Changes to a minibinder for a cyanobacterial DUF4253 protein

The target was a DUF4253 domain-containing protein from Cyanophyceae.

Target sequence: MMKHMDLNQAFNQIRTLGTNGINCDVTTENIIERLSTWSKNFEFDVLEIDYATVKLAFKTMPKELRKFCEEVYEFCPDTIDQGYGCLMDLIEIAEAHGQQIPPENLELMEGLDPDSDDFGLEVMQRDLLRTKTLTLWWD

Starting minibinder: MRRRRRRYRDLLEFVFEIVLEILAEFKGGITEKDLRKFYRKYTGQDPRHYRSFIRLFNFILRLLGLDRR

Every structure and effect reported here was computed rather than measured.

1. Changing binder Ser52 to Arg and Gly65 to His was expected to reduce affinity relative to the starting design, which remained the template. Ser52 had hydrogen-bonded to target Asp139, while Gly65 had only grazed target Pro102 and Asn105. The variant could not be placed reliably on the target, so contacts offered no explanation.

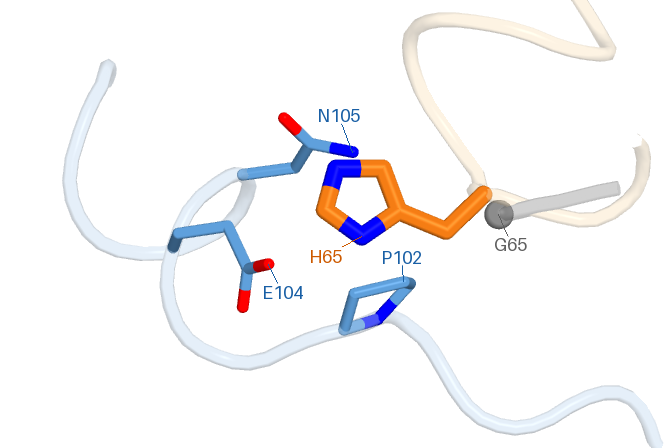
Binder Gly65 to His near target Pro102, Glu104 and Asn105, with the old residue gray, the new one orange and the target blue. Here and below, any dashes link polar atoms that lie close in one sampled model; the text follows the consensus of the predictions, so the two can differ.

2. Arg62 to Lys, in helix 3, left predicted affinity about the same and was not kept. Lysine preserved the salt bridge with target Asp127 and the backbone hydrogen bond to Asn105, and avoided the like charge of target Arg130. Either basic side chain appeared to serve.

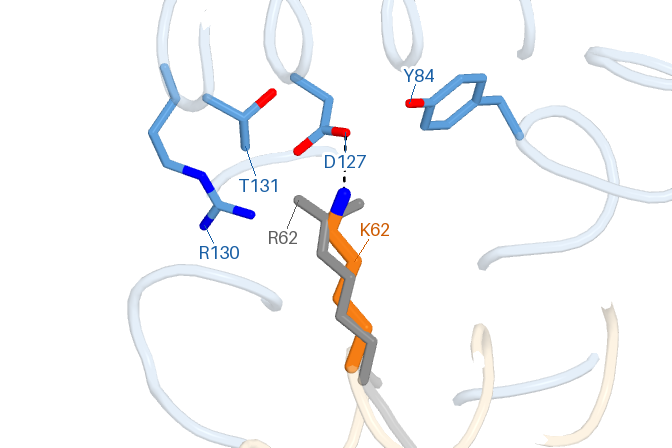
Arg62 to Lys, with target Tyr84, Asp127, Arg130 and Thr131.

3. Arg3 to Asn with Gly65 to Asp was expected to reduce affinity, and the template stood. Arg3 had made no stable target contact, and again no reliable binding pose emerged. Both variants replacing Gly65 had fared poorly, suggesting that this loop needed glycine's flexibility, although neither isolated the change.

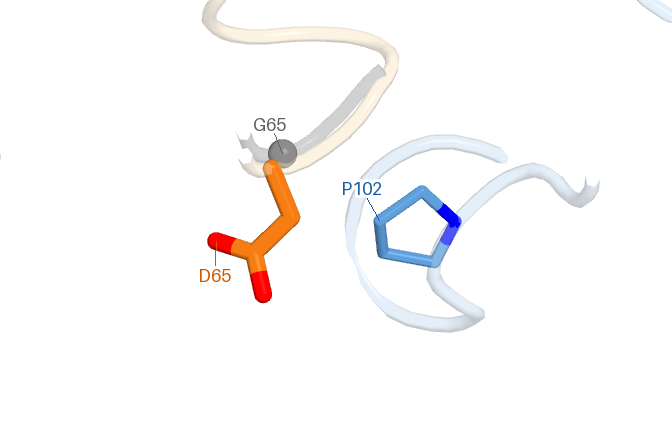
Gly65 to Asp, with target Pro102.

4. Arg55 to Met, in helix 3, was expected to enhance affinity and entered the template. Arginine had hydrogen-bonded to target Thr53 and rested against Trp137; methionine gave up that bond and lay against both Thr135 and Trp137. A flexible, nonpolar side chain probably suited this strand surface better than a charged one. Binder Ser52 also gained a hydrogen bond to Trp137, while binder Glu17 lost contact with target His97.

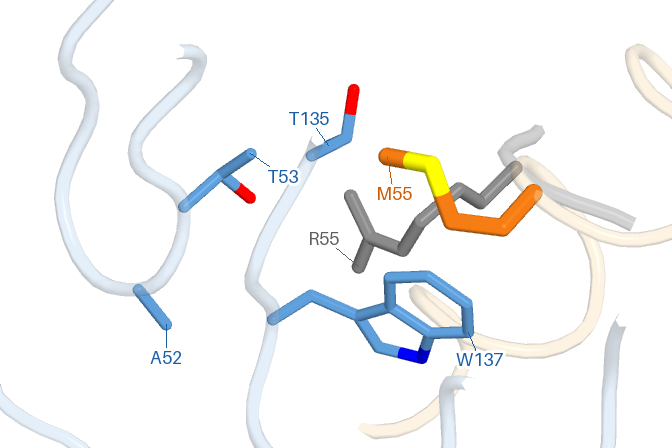
Arg55 to Met, with target Ala52, Thr53, Thr135 and Trp137.

5. Tyr8 to Asn and Ser52 to Arg together were expected to enhance affinity, and both were kept. In helix 1, Tyr8 had leaned on target Asp81 and Gln82, whereas asparagine hydrogen-bonded to Gln82 and the Asp81 backbone. Ser52 had hydrogen-bonded to target Asp78, Trp137 and Asp139; arginine formed salt bridges with both aspartates and lay along Gln82 and Trp137. Both changes plausibly suited this acidic region, but their contributions could not be separated. Arg52 was therefore unlikely to have been the sole problem in variant 1.

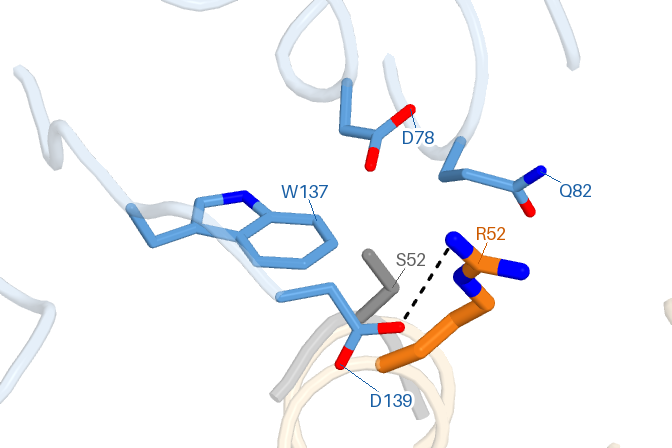
Ser52 to Arg, with target Asp78, Gln82, Trp137 and Asp139.

6. A reduction in affinity was expected from Arg62 to Leu with Leu64 to Ile, so neither was retained. Leu62 kept the backbone bond to target Asn105 but could not pair with Asp127. Ile64 only brushed target Gln99 and its surroundings, where leucine had packed against Gln99. Since lysine had been tolerated at position 62, losing the charge was a plausible, though unisolated, cause.

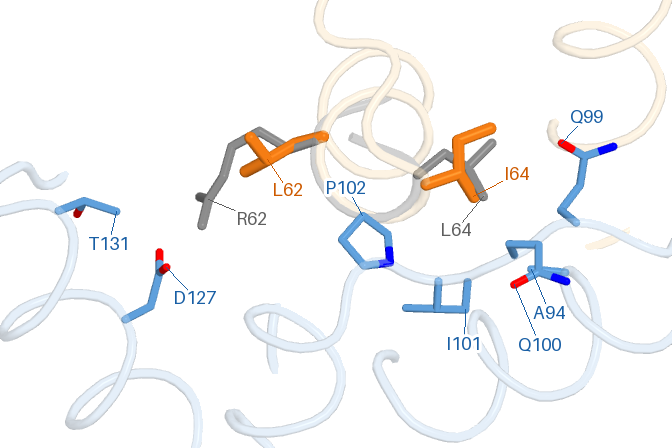
Leu64 to Ile and Arg62 to Leu, with target Ala94, Gln99 to Pro102, Asp127 and Thr131.

7. The combination of Tyr42 to Arg, Leu56 to Phe and Leu63 to Met was expected to enhance affinity and became the template. Position 42, in helix 2, had no lasting target contact with either residue, and Phe56 rested on target Gln82 as leucine had. Leu63 had packed against target Leu90; methionine also reached Leu87, Asn105 and Leu108, keeping the backbone bond to Asn105. Its longer side chain may have filled this leucine-rich patch better, though it was never tested alone.

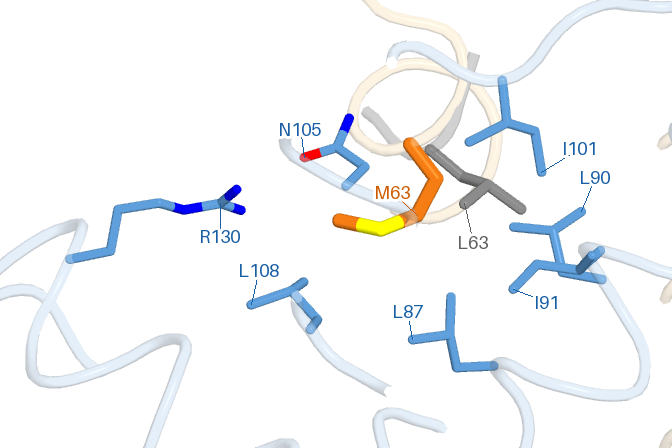
Leu63 to Met, with target Leu87, Leu90, Ile91, Ile101, Asn105, Leu108 and Arg130.

8. Leu11 to Ile in helix 1, with Phe26 to Lys in a loop, was expected to enhance affinity, and both were carried forward. Neither position touched the target consistently before or after, so the contacts did not explain the gain.

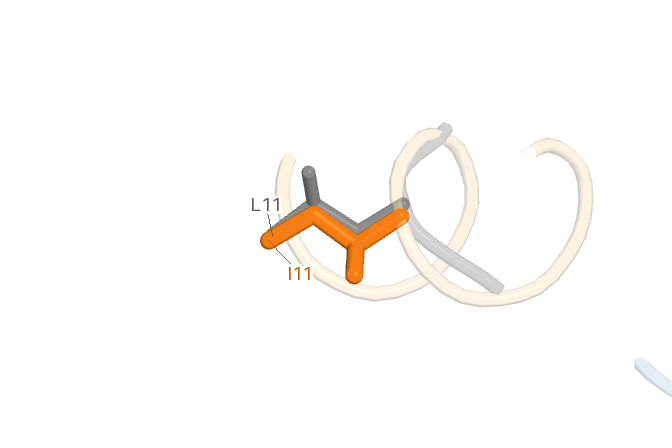
Leu11 to Ile, with no target residue close enough to draw.

9. Lys41 to Ala in helix 2 and Phe53 to Leu in helix 3 made little difference to predicted affinity and were set aside. Both positions stayed off the interface. Binder Arg52 picked up a hydrogen bond and packing with target Gln82, without evident benefit.

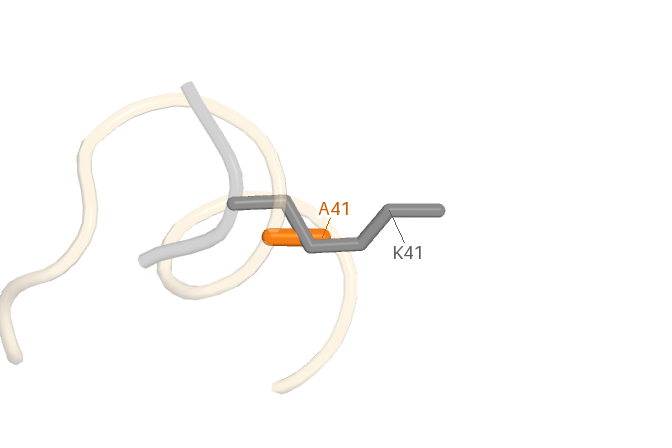
Lys41 to Ala, with no target residue close enough to draw.

10. Phe16 to Val with Arg52 to Tyr was expected to reduce affinity greatly, and the template was unchanged. From helix 1, the Phe16 ring had covered target Leu90, Ile93, Ala94, His97 and Gln99, of which the small valine reached only Ile93. Tyr52 hydrogen-bonded to target Gln82 but lost the salt bridge with Asp139 and the packing on Trp137. Binder Arg51 also let go of target Trp137 and Trp138. Lost hydrophobic burial and lost charge pairing could each have contributed.

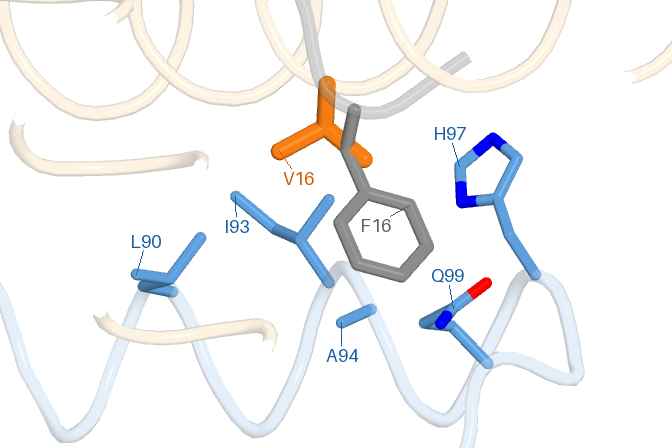
Phe16 to Val, with target Leu90, Ile93, Ala94, His97 and Gln99.

11. With Arg4 to Lys, in the N-terminal loop, expected affinity was essentially unchanged, and arginine stayed. It had formed salt bridges with target Asp78 and Asp81, while lysine held only Asp81, suggesting that the Asp78 pairing was dispensable.

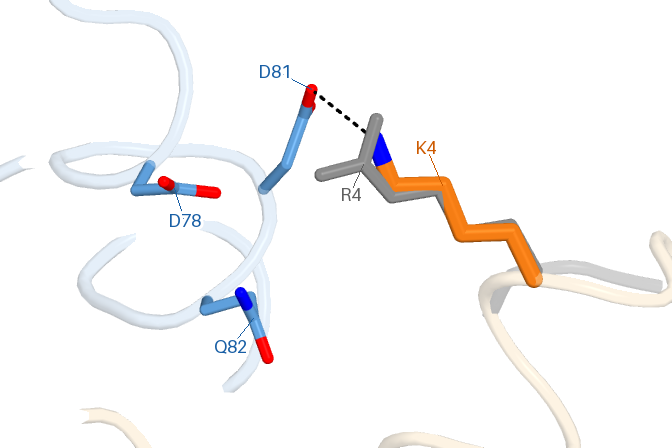
Arg4 to Lys, with target Asp78, Asp81 and Gln82.

12. Arg69 to Gln, at the C-terminus, had no clear effect on predicted affinity and was not adopted. Arginine had sat near the like charge of target Lys55, and glutamine made no stable contact. Any repulsion at this probably mobile end seemed to cost little.

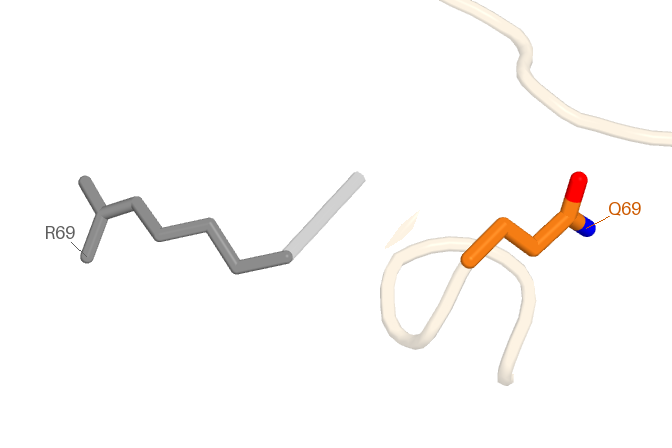
Arg69 to Gln, with the old binder overlaid on the new pose and no target residue close enough to draw.

13. Val15 to Ala, Arg51 to Lys and Arg62 to Lys were jointly expected to reduce affinity and were dropped. Position 15 lay off the interface throughout. In helix 3, Arg51 had packed against target Ala52 and Trp137 and hydrogen-bonded to the Trp138 backbone, whereas lysine merely rested on Asp139. Lys62 kept the bridge to target Asp127 and touched Tyr84, but lost the backbone bond to Asn105. As Lys62 alone had been neutral on an earlier template, suspicion fell on the lost Arg51 contacts, or on poorer packing within the binder around Ala15.

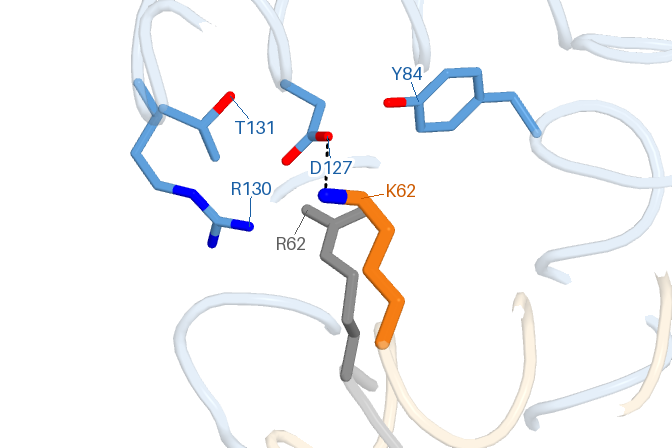
Arg62 to Lys, with target Tyr84, Asp127, Arg130 and Thr131.

14. Predicted affinity held about level after Arg3 to Thr and Arg48 to His, and the template was retained. Neither loop position engaged the target steadily in either form. Binder Arg4 lost its bridge to target Asp78, again with no apparent penalty.

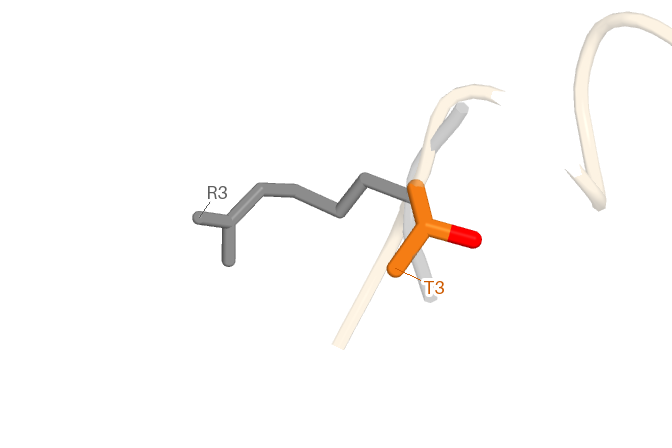
Arg3 to Thr, with no target residue close enough to draw.

15. Leu20 to Met, Phe38 to Lys and Arg48 to His were expected to leave affinity much as it was, and none was kept. In helix 1, Leu20 had touched target His97 and Gln99, while methionine touched only Gln99, suggesting some tolerance at this edge of the interface. Positions 38 and 48 remained out of steady contact.

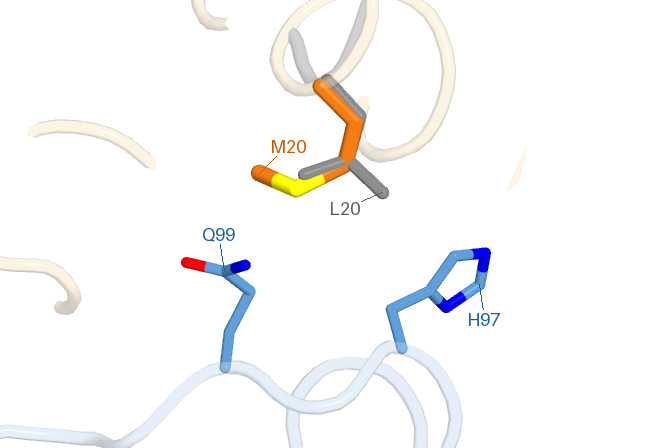
Leu20 to Met, with target His97 and Gln99.

16. Arg5 to Ser with Leu64 to Thr was expected to enhance affinity and gave a new template. Serine gave up the Arg5 salt bridge with target Asp89, but binder Arg4 now paired with target Asp89, Glu92 and Asp115, leaving Asp78. Thr64, like the leucine before it, only skimmed the target loop around Gln100 to Pro102. The repositioning of Arg4 may have been responsible, although neither change was isolated.

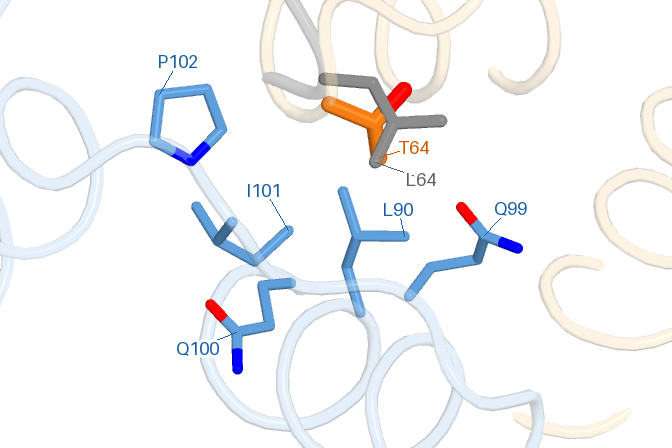
Leu64 to Thr, with target Leu90 and Gln99 to Pro102.

Variant 16 was the best design overall, with a confidently modelled interface and an expected affinity far above that of the starting minibinder.

Final minibinder: MRRRSRRNRDILEFVFEIVLEILAEKKGGITEKDLRKFYRKRTGQDPRHYRRFIMFFNFILRMTGLDRR

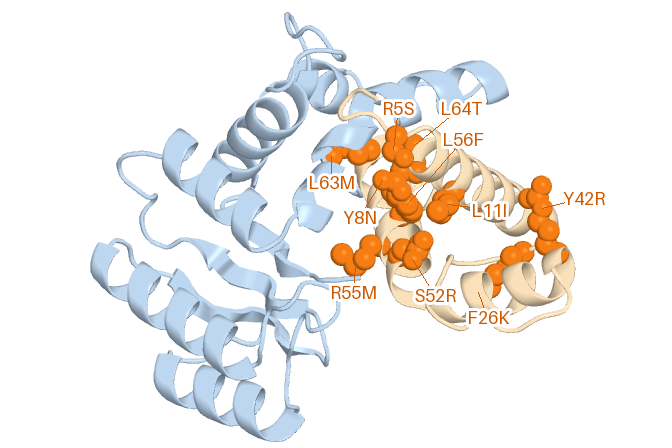
The final complex, with the target pale blue, the binder pale orange and side chains that differ from the start as orange spheres.

The predictions favored a nonpolar centre formed by binder helices 1 and 3. Leu12 and a large aromatic side chain at position 16 covered the target helix around Leu90 and Ile93, with Leu20 at the edge. Phe56, Phe59 and Met63 lay against target Gln82, Cys86, Leu87, Leu90 and Leu108. Methionine was preferred to arginine at position 55, against target Trp137, the only gain traced to a single change.

Around this centre, the favored designs met the target's acidic residues with positive charge: Arg4 and Arg9 at Asp89 and Glu92, Arg52 at Asp139, and Arg or Lys62 at Asp127. Binder Asn8 and Arg51 supplied hydrogen bonds to the target backbone at Asp81 and Trp138. On the evidence of combined changes, the predictions argued against shrinking Phe16, removing the charge at position 52 or 62, or replacing Arg51 or Gly65.